The target is the RNA polymerase sigma factor 70 region 4 type 2 domain-containing protein from Paracoccus.

Target sequence: MDQGGAKLQDDLGKVRTFARLICVDDESAAALLERALKEAIQLAEQGMVIDVAVRMLALMCSDPSLQAPKIVAFEPAARHGHDALVAGIRALPLPQRRALVLLDVLRLSPHDAMRVLNLDRRLLESRRDAARVMLRKMLGR

Starting nanobody, numbered sequentially along the chain: QVQLQESGGGLVQAGGSLRLSCAASGSISSVQLWTWYRQAPGKQREWVATMISERNPIYASSVEGRFTLSRDNAKNTVYLQMNSLKPEDTAVYYCNLNDVYGPYWGQGTQVTVSS

Co-folded model of the target and the binder:
């Protein structure tokens, strides 16, 4: 109870990072996050949610705006370091991108990532592994 | 770009009251988490109170019943009314606004409660 507001703030940071990596631009990420936050807060105030971060991530993954995402071209010659990594991640196909971001960037447990994506462990890990291969190829590794 | 400006800190005798303010400038999203933290010298930052948008606030057990968090939508400002102050409430109080674009922090305002 005495940690409630602090945990929500930390959770929002993780969820914001997810939205920024899943969406094609910051405005789309902000809109998606706002919708998920409104619903998650309402459910939490009604006592219907224990793990706000997992719920927000799940709401964002089921949002209609992500069912037909825009294609983002990767431009490796103009990018280095962190910028190249972010651009590479944003160029991944969405199923692989989601798995990589949840497991490797946000460091969610496999159990929580399975709940967010509604996937079994084998498929989740297969998508993350494929994403790693694609990302290495994009970055010249 | 959102900037937070805190005010209302100061020196007060035990049993007294202070009202802290945190005003936001710039555009903020319609869903907002307003949080007060405090940090006493040599201690870790402690959560005090959170208001989600315009919902009823939640409070740390150490301040519940004595502190009241409220909001003025017209001014984009939250207030922390602190009553029945104790020397243990002495700390720098920080305002945080967390919306869809990021966390924003104020610079803090000192509250000192003398015995």
């Amino acid at each position: 109870m005495d940690q409630g507001g602090a945990k929500l703030q930390d959770d929002l940071g993780k969820v914001r990072t997810f939205a920024r990596l899943i969406c094609v631009d910051d405005e789309s990420a902000a809109a998606l996050l706002e919708r998920a936050l409104k619903e998650a807060i309402q459910l939490a105030e009604q006592g219907m949610v224990i793990d706000v971060a997992v719920r927000m991530l799940a709401l964002m993954c089921s949002d209609p705006s992500l069912q037909a995402p825009k294609i983002v071209a990767f431009e490796p010659a103009a990018r280095h370091g962190h910028d190249a990594l972010v651009a590479g991640i944003r160029a991944l196909p969405l199923p692989q991108r989601r798995a990589l971001v949840l497991l490797d960037v946000l460091r969610l447990s496999p159990h929580d990532a399975m709940r967010v994506l509604n996937l079994d462990r084998r498929l989740l890990e297969s998508r993350r592994d494929a994403a790693r291969v694609m990302l290495r190829k994009m970055l010249g590794r | 770009q959102v900037q937070l400006q805190e005010s209302g800190g100061g020196l007060v005798q035990a049993g007294g009251s202070l009202r802290l303010s945190c005003a936001a400038s710039g555009s903020i999203s319609s869903v907002q988490l307003w949080t007060w933290y405090r940090q006493a010298p040599g201690k870790q930052r402690e959560w005090v109170a959170t208001m989600i948008s315009e919902r009823n606030p939640i409070y740390a057990s150490s301040v519940e019943g004595r502190f009241t968090l409220s909001r003025d939508n017209a001014k984009n400002t939250v207030y922390l009314q602190m009553n029945s102050l104790k020397p243990e409430d002495t700390a720098v109080y920080y305002c945080n606004l967390n919306d869809v674009y990021g966390p924003y922090w104020g610079q803090g305002t000192q509250v000192t409660v003398s015995s």

Every structure, and every gain or loss described here, is a computational estimate rather than a measurement.

The first trial, Asn98→Tyr/Tyr101→Met/Gly102→Trp, is predicted to be strongly deleterious. In the starting nanobody, which serves as the baseline, Asn98 of CDR3 lies against the target's Gln9 and Leu12 and hydrogen-bonds to Arg16. Tyr101 rests on target Ala30, its backbone bonded to Arg20, while Gly102 only grazes Arg16. The variant has no reliable pose, perhaps because two new aromatic side chains crowd the loop.

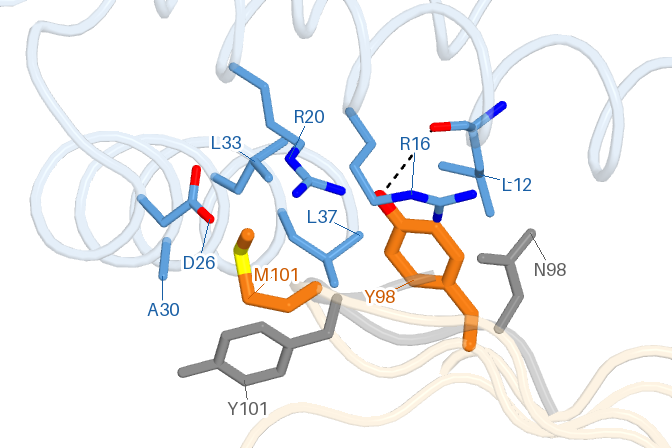
Asn98→Tyr/Tyr101→Met near target Leu12, Arg16, Arg20 and Ala30, with old side chains in gray, new ones in orange and target residues in blue. Each close-up shows one of several predicted models, with close polar atoms joined by dashes; the text counts only contacts that most of the models share.

With Ile52→Leu/Val100→Ile, the modelled interaction gets weaker. In the baseline, Ile52 of CDR2 touches the target's Leu8 and Ile41, and Val100 of CDR3 sits against its Ala30, Leu33 and Glu34. Both edits preserve hydrophobic character, so shape may matter here, but the variant cannot be placed with confidence and neither edit can be singled out.

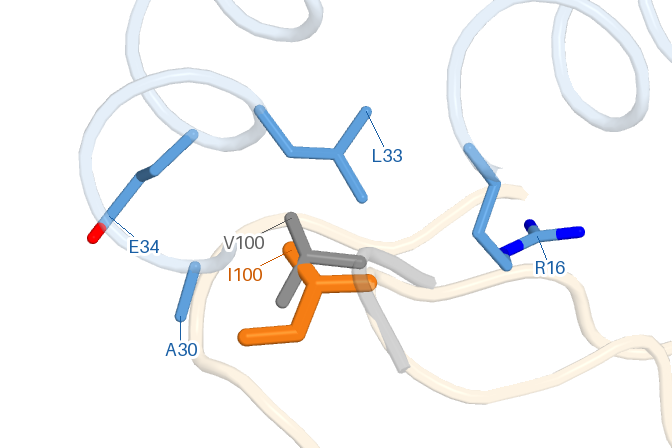
Val100→Ile with target Arg16, Ala30, Leu33 and Glu34.

Ser29→Tyr/Ile52→Met/Arg55→Tyr underperforms badly in silico. Ser29 of CDR1 has no persistent contact to lose, whereas Arg55 of CDR2 forms a salt bridge with target Glu45 that neutral tyrosine cannot reproduce. Methionine also replaces the branched Ile52 with a more flexible chain. Either CDR2 edit could contribute to the lack of a dependable pose.

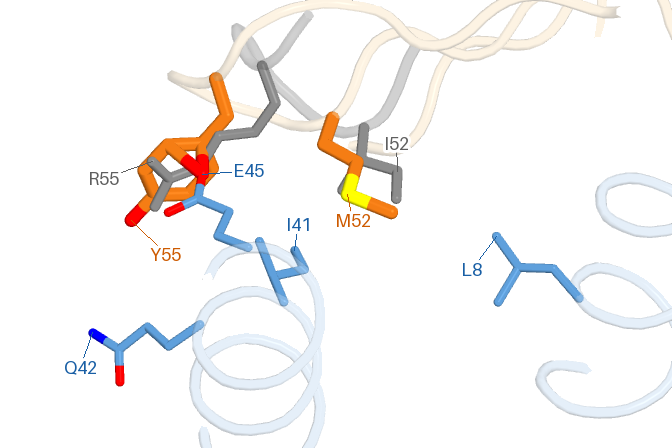
Ile52→Met/Arg55→Tyr with target Leu8, Ile41, Gln42 and Glu45.

The next trial, Ile52→Ser/Gly102→Ser, is predicted to be deleterious. Small, polar serine is a poor substitute for isoleucine against the target's hydrophobic Leu8 and Ile41, and at binder position 102 it restricts a backbone that glycine leaves flexible. Both explanations are inferences, since the variant's placement is uncertain.

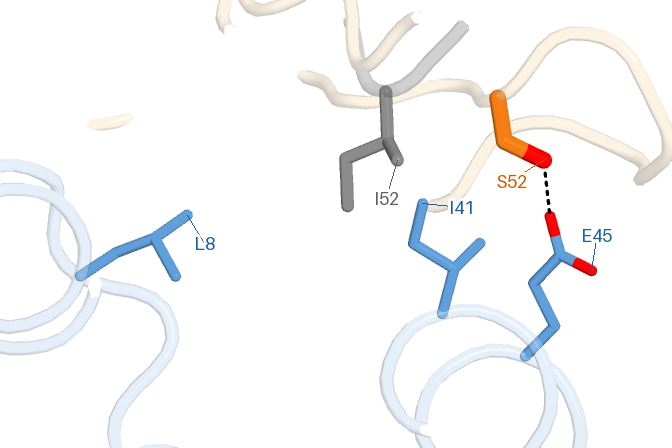
Ile52→Ser with target Leu8, Ile41 and Glu45.

Arg55→Ser/Tyr59→Ser also weakens the modelled interaction, and no trustworthy complex emerges. The binder's Tyr59 only brushes target Asp2, so the more evident loss is Arg55, whose reach and positive charge suit target Glu45. Serine offers neither, although removing the Tyr59 ring could also unsettle the nanobody itself.

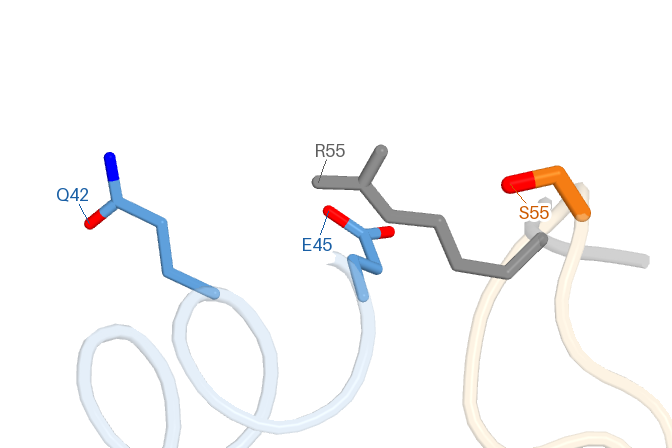
Arg55→Ser with target Gln42 and Glu45.

For Arg55→Leu/Gly102→Glu, the predicted interaction is much weaker. Leucine retains some of arginine's hydrocarbon bulk but cannot pair with target Glu45. Glutamate at binder position 102 might in principle attract the nearby target Arg16, yet the variant finds no settled pose in which such a pairing could be assessed.

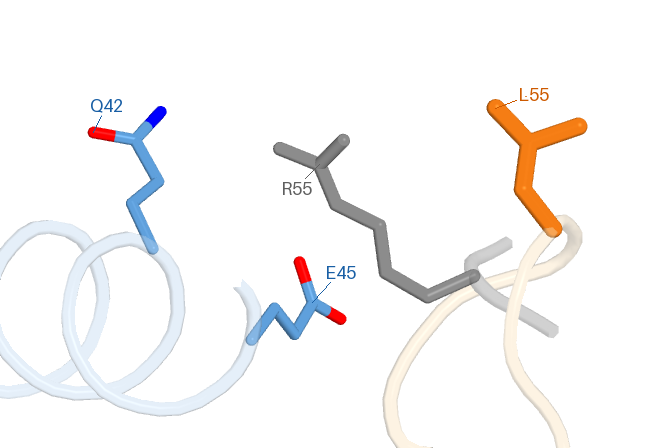
Arg55→Leu with target Gln42 and Glu45, the variant laid onto the earlier design's pose.

Ser30→Gly/Tyr101→Ala is strongly deleterious in the prediction. Glycine removes the CDR1 hydroxyl that hydrogen-bonds to target Glu34, and alanine removes the CDR3 ring beside target Ala30. The bond from residue 101 to target Arg20 uses the backbone and could survive in principle, but the resulting model is too uncertain to show whether it does.

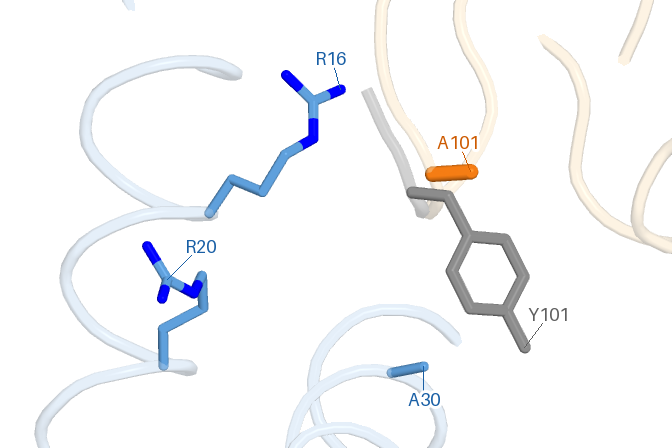
Tyr101→Ala with target Arg16, Arg20 and Ala30.

Ser30→Arg/Arg55→Gly/Gly102→Asn underperforms by a wide margin in silico. An arginine at binder position 30 could complement target Glu34, but target Lys38 lies nearby with a like charge. Meanwhile, glycine at 55 gives up the salt bridge to target Glu45, and asparagine adds bulk near Arg16. No credible pose is available to separate these effects.

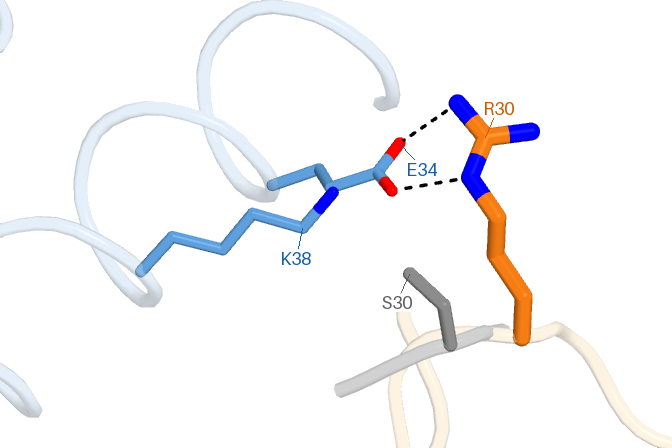
Ser30→Arg with target Glu34 and Lys38.

With Val31→Thr/Asn98→Asp, the modelled interaction gets stronger. Val31 of CDR1 lies against the target's Leu37 and Lys38; threonine, similar in shape but carrying a hydroxyl, keeps the Leu37 contact and hydrogen-bonds to Glu34. Asp98 turns the hydrogen bond with target Arg16 into a salt bridge, retaining Gln9 as a contact but losing Leu12. The backbone of binder Gly102 also gains a bond to Arg16. Better matching of these charged target residues plausibly explains the gain, and both edits enter the baseline.

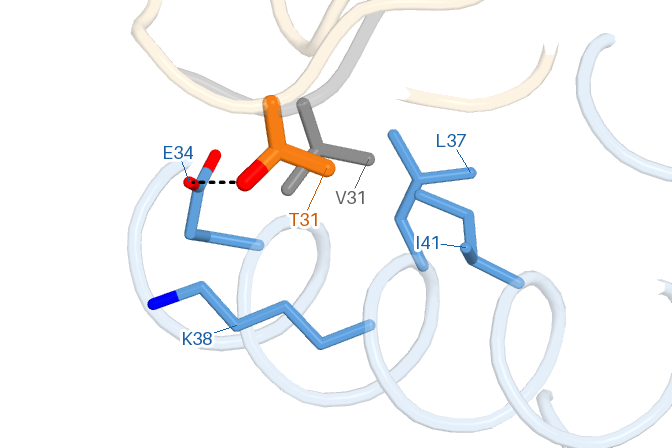
Val31→Thr with target Glu34, Leu37, Lys38 and Ile41.

Against this new baseline, Leu33→Gly/Tyr101→Asn is predicted to be strongly deleterious. The binder's Leu33, in CDR1, covers target Leu8, and Tyr101 still rests on target Ala30. Glycine has no side chain to offer, and asparagine is smaller and more polar than tyrosine. Stripping nonpolar surface from two loops at once may be why no well-defined complex is obtained.

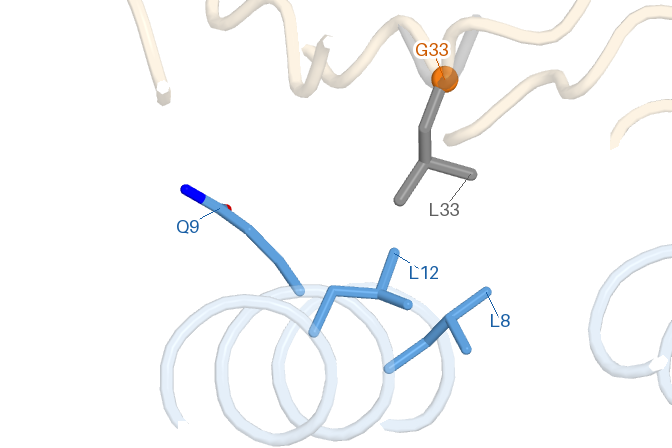
Leu33→Gly with target Leu8, Gln9 and Leu12, the variant laid onto the earlier design's pose.

Asp98→Asn/Val100→Ile underperforms the baseline in silico. The nanobody shifts on the target, and Asn98 merely skims Gly13 and Arg16 where aspartate made a salt bridge. Ile100 touches target Arg20 instead of the Ala30, Leu33 and Glu34 patch that valine occupied. Binder Thr31 loses target Leu37, and binder Leu33 loses Leu8. Framework residues find new partners, with Tyr37 moving from target Ala6 to Gly5, Gln44 meeting Gln3 and Trp105 meeting Gln9, but these apparently do not make up for the loops' lost contacts.

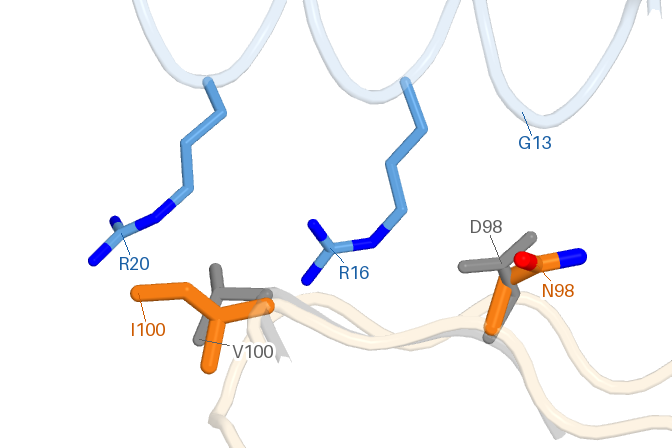
Val100→Ile/Asp98→Asn with target Gly13, Arg16 and Arg20, the old binder laid onto the new pose.

The trial Thr31→Pro/Ile58→Ser/Val100→Ile is predicted to be beneficial. The pose shifts here too. Pro31 gives up threonine's hydrogen bond but lays its ring against the target's Ala30, Leu33, Glu34 and Leu37, while Ile100 lies against Arg20, Ala29, Ala30 and Leu33. Together they cover a largely nonpolar stretch of helix. In CDR2, Ser58 leaves target Gly4, which isoleucine touched, and comes only marginally near Ile41 and Glu45.

Elsewhere, binder Ser53 now hydrogen-bonds to target Glu34, Ile52 gains Leu37, and Arg55 leans on Lys38. Contacts near the target's N-terminus are lost, namely those of binder Leu33 with Leu8, Tyr37 with Ala6 and Trp47 with Gly5. Since Val100→Ile also appears in two weaker variants, its value probably depends on its neighbours and on the pose. All three edits are carried forward.

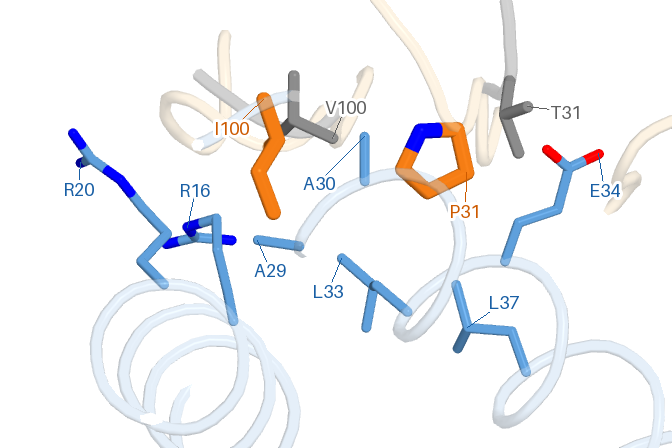
Val100→Ile/Thr31→Pro with target Arg20, Ala29, Ala30, Leu33, Glu34 and Leu37, the old binder laid onto the new pose.

Ile52→Ser/Arg55→Tyr makes the modelled interaction much weaker. In the shifted baseline, Ile52 spans the target's Leu37 and Ile41, a hydrophobic pair that serine is ill suited to cover. Arg55 lies along target Lys38, and a rigid ring may fit there less readily than a flexible chain. The variant has no reliable pose to test either idea.

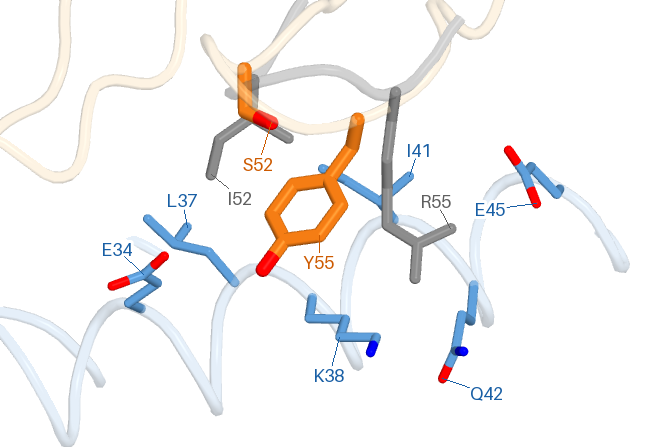
Arg55→Tyr/Ile52→Ser with target Leu37, Lys38, Ile41 and Glu45.

Asn56→Lys/Asp98→Asn outperforms the baseline in silico. Asn98 exchanges aspartate's salt bridge with target Arg16 for hydrogen bonds to both Gln9 and Arg16, and it also touches Leu12. An amide can both donate and accept hydrogen bonds, which may suit this pose, although the same edit accompanied a loss when residue 31 was threonine. In CDR2, Asn56 is barely in contact with target Glu45 and Lys56 has no stable partner, but neighbouring Arg55 regains its salt bridge to Glu45. Any contribution from lysine is therefore probably indirect. Both edits join the baseline.

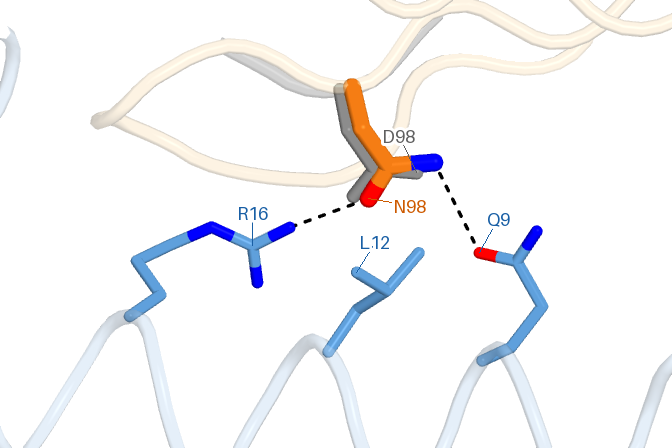
Asp98→Asn with target Gln9, Leu12 and Arg16.

For Ile52→Tyr/Ser53→His/Arg55→Tyr, the predicted effect is strongly deleterious. Ile52 fits against the target's Leu37, Lys38 and Ile41, Ser53 bonds to Glu34, and Arg55 both touches Lys38 and pairs with Glu45. Three rings in their place probably overcrowd this face of the helix while removing the charge pair. The variant cannot be positioned with any certainty, and the baseline stands.

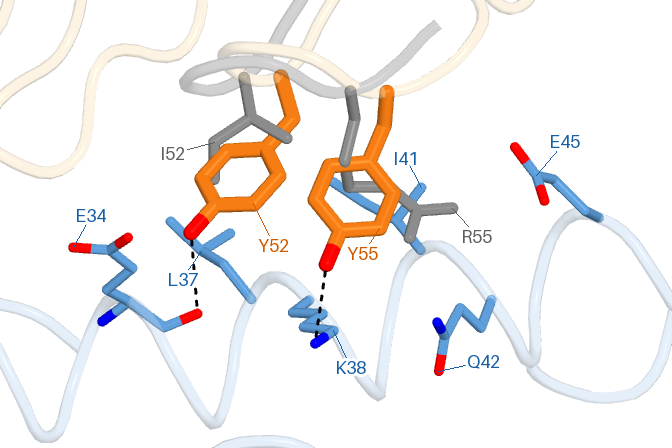
Ile52→Tyr/Arg55→Tyr with target Glu34, Leu37, Lys38, Ile41 and Glu45.

The best design overall carries Val31→Pro/Asn56→Lys/Ile58→Ser/Val100→Ile relative to the start, with position 98 back at its original asparagine. It far outperforms the starting nanobody in silico, and its interface is predicted with confidence.

Its sequence is: QVQLQESGGGLVQAGGSLRLSCAASGSISSPQLWTWYRQAPGKQREWVATMISERKPSYASSVEGRFTLSRDNAKNTVYLQMNSLKPEDTAVYYCNLNDIYGPYWGQGTQVTVSS

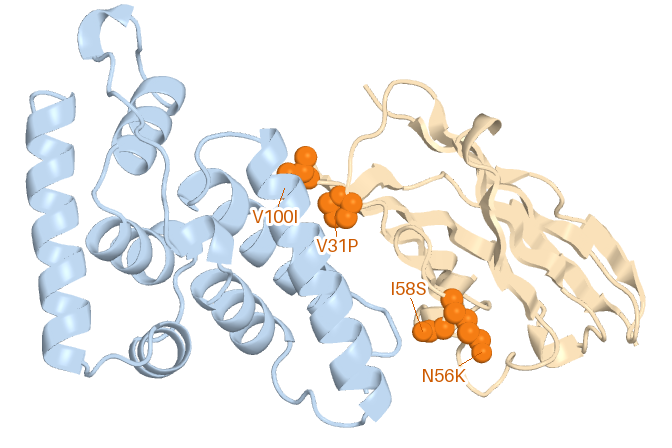
The whole final complex, with the target in pale blue, the binder in pale orange and the side chains that differ from the start as orange spheres.

For this target, the predictions favor compact nonpolar side chains along the helical surface from Ala29 to Ile41, supplied by the binder's Pro31, Ile52 and Ile100. They favor polar partners around that surface: a small hydroxyl at binder position 53 for target Glu34, a long, positively charged side chain at 55 for Glu45, and a tyrosine at 101 that touches Arg20 and hydrogen-bonds to Asp26.

On the target's N-terminal helix, the preferred model uses a small polar residue at binder position 98, with asparagine bridging Gln9 and Arg16 while binder Leu33 covers Leu12. The backbone of binder Asp99 also holds Arg16. Target Gln9 receives further hydrogen bonds from the binder's Tyr37 and Asn96 and a contact from Trp105, while framework Arg45 bonds to the backbone of target Gly4.

The predictions disfavor variants that replace the binder's Ile52, Arg55 or Tyr101, add a side chain at Gly102, or crowd the loops with new aromatic rings. Because every trial combines edits, these are patterns rather than isolated effects, and the mixed results at positions 98 and 100 suggest judging each side chain together with its neighbours and the pose they produce.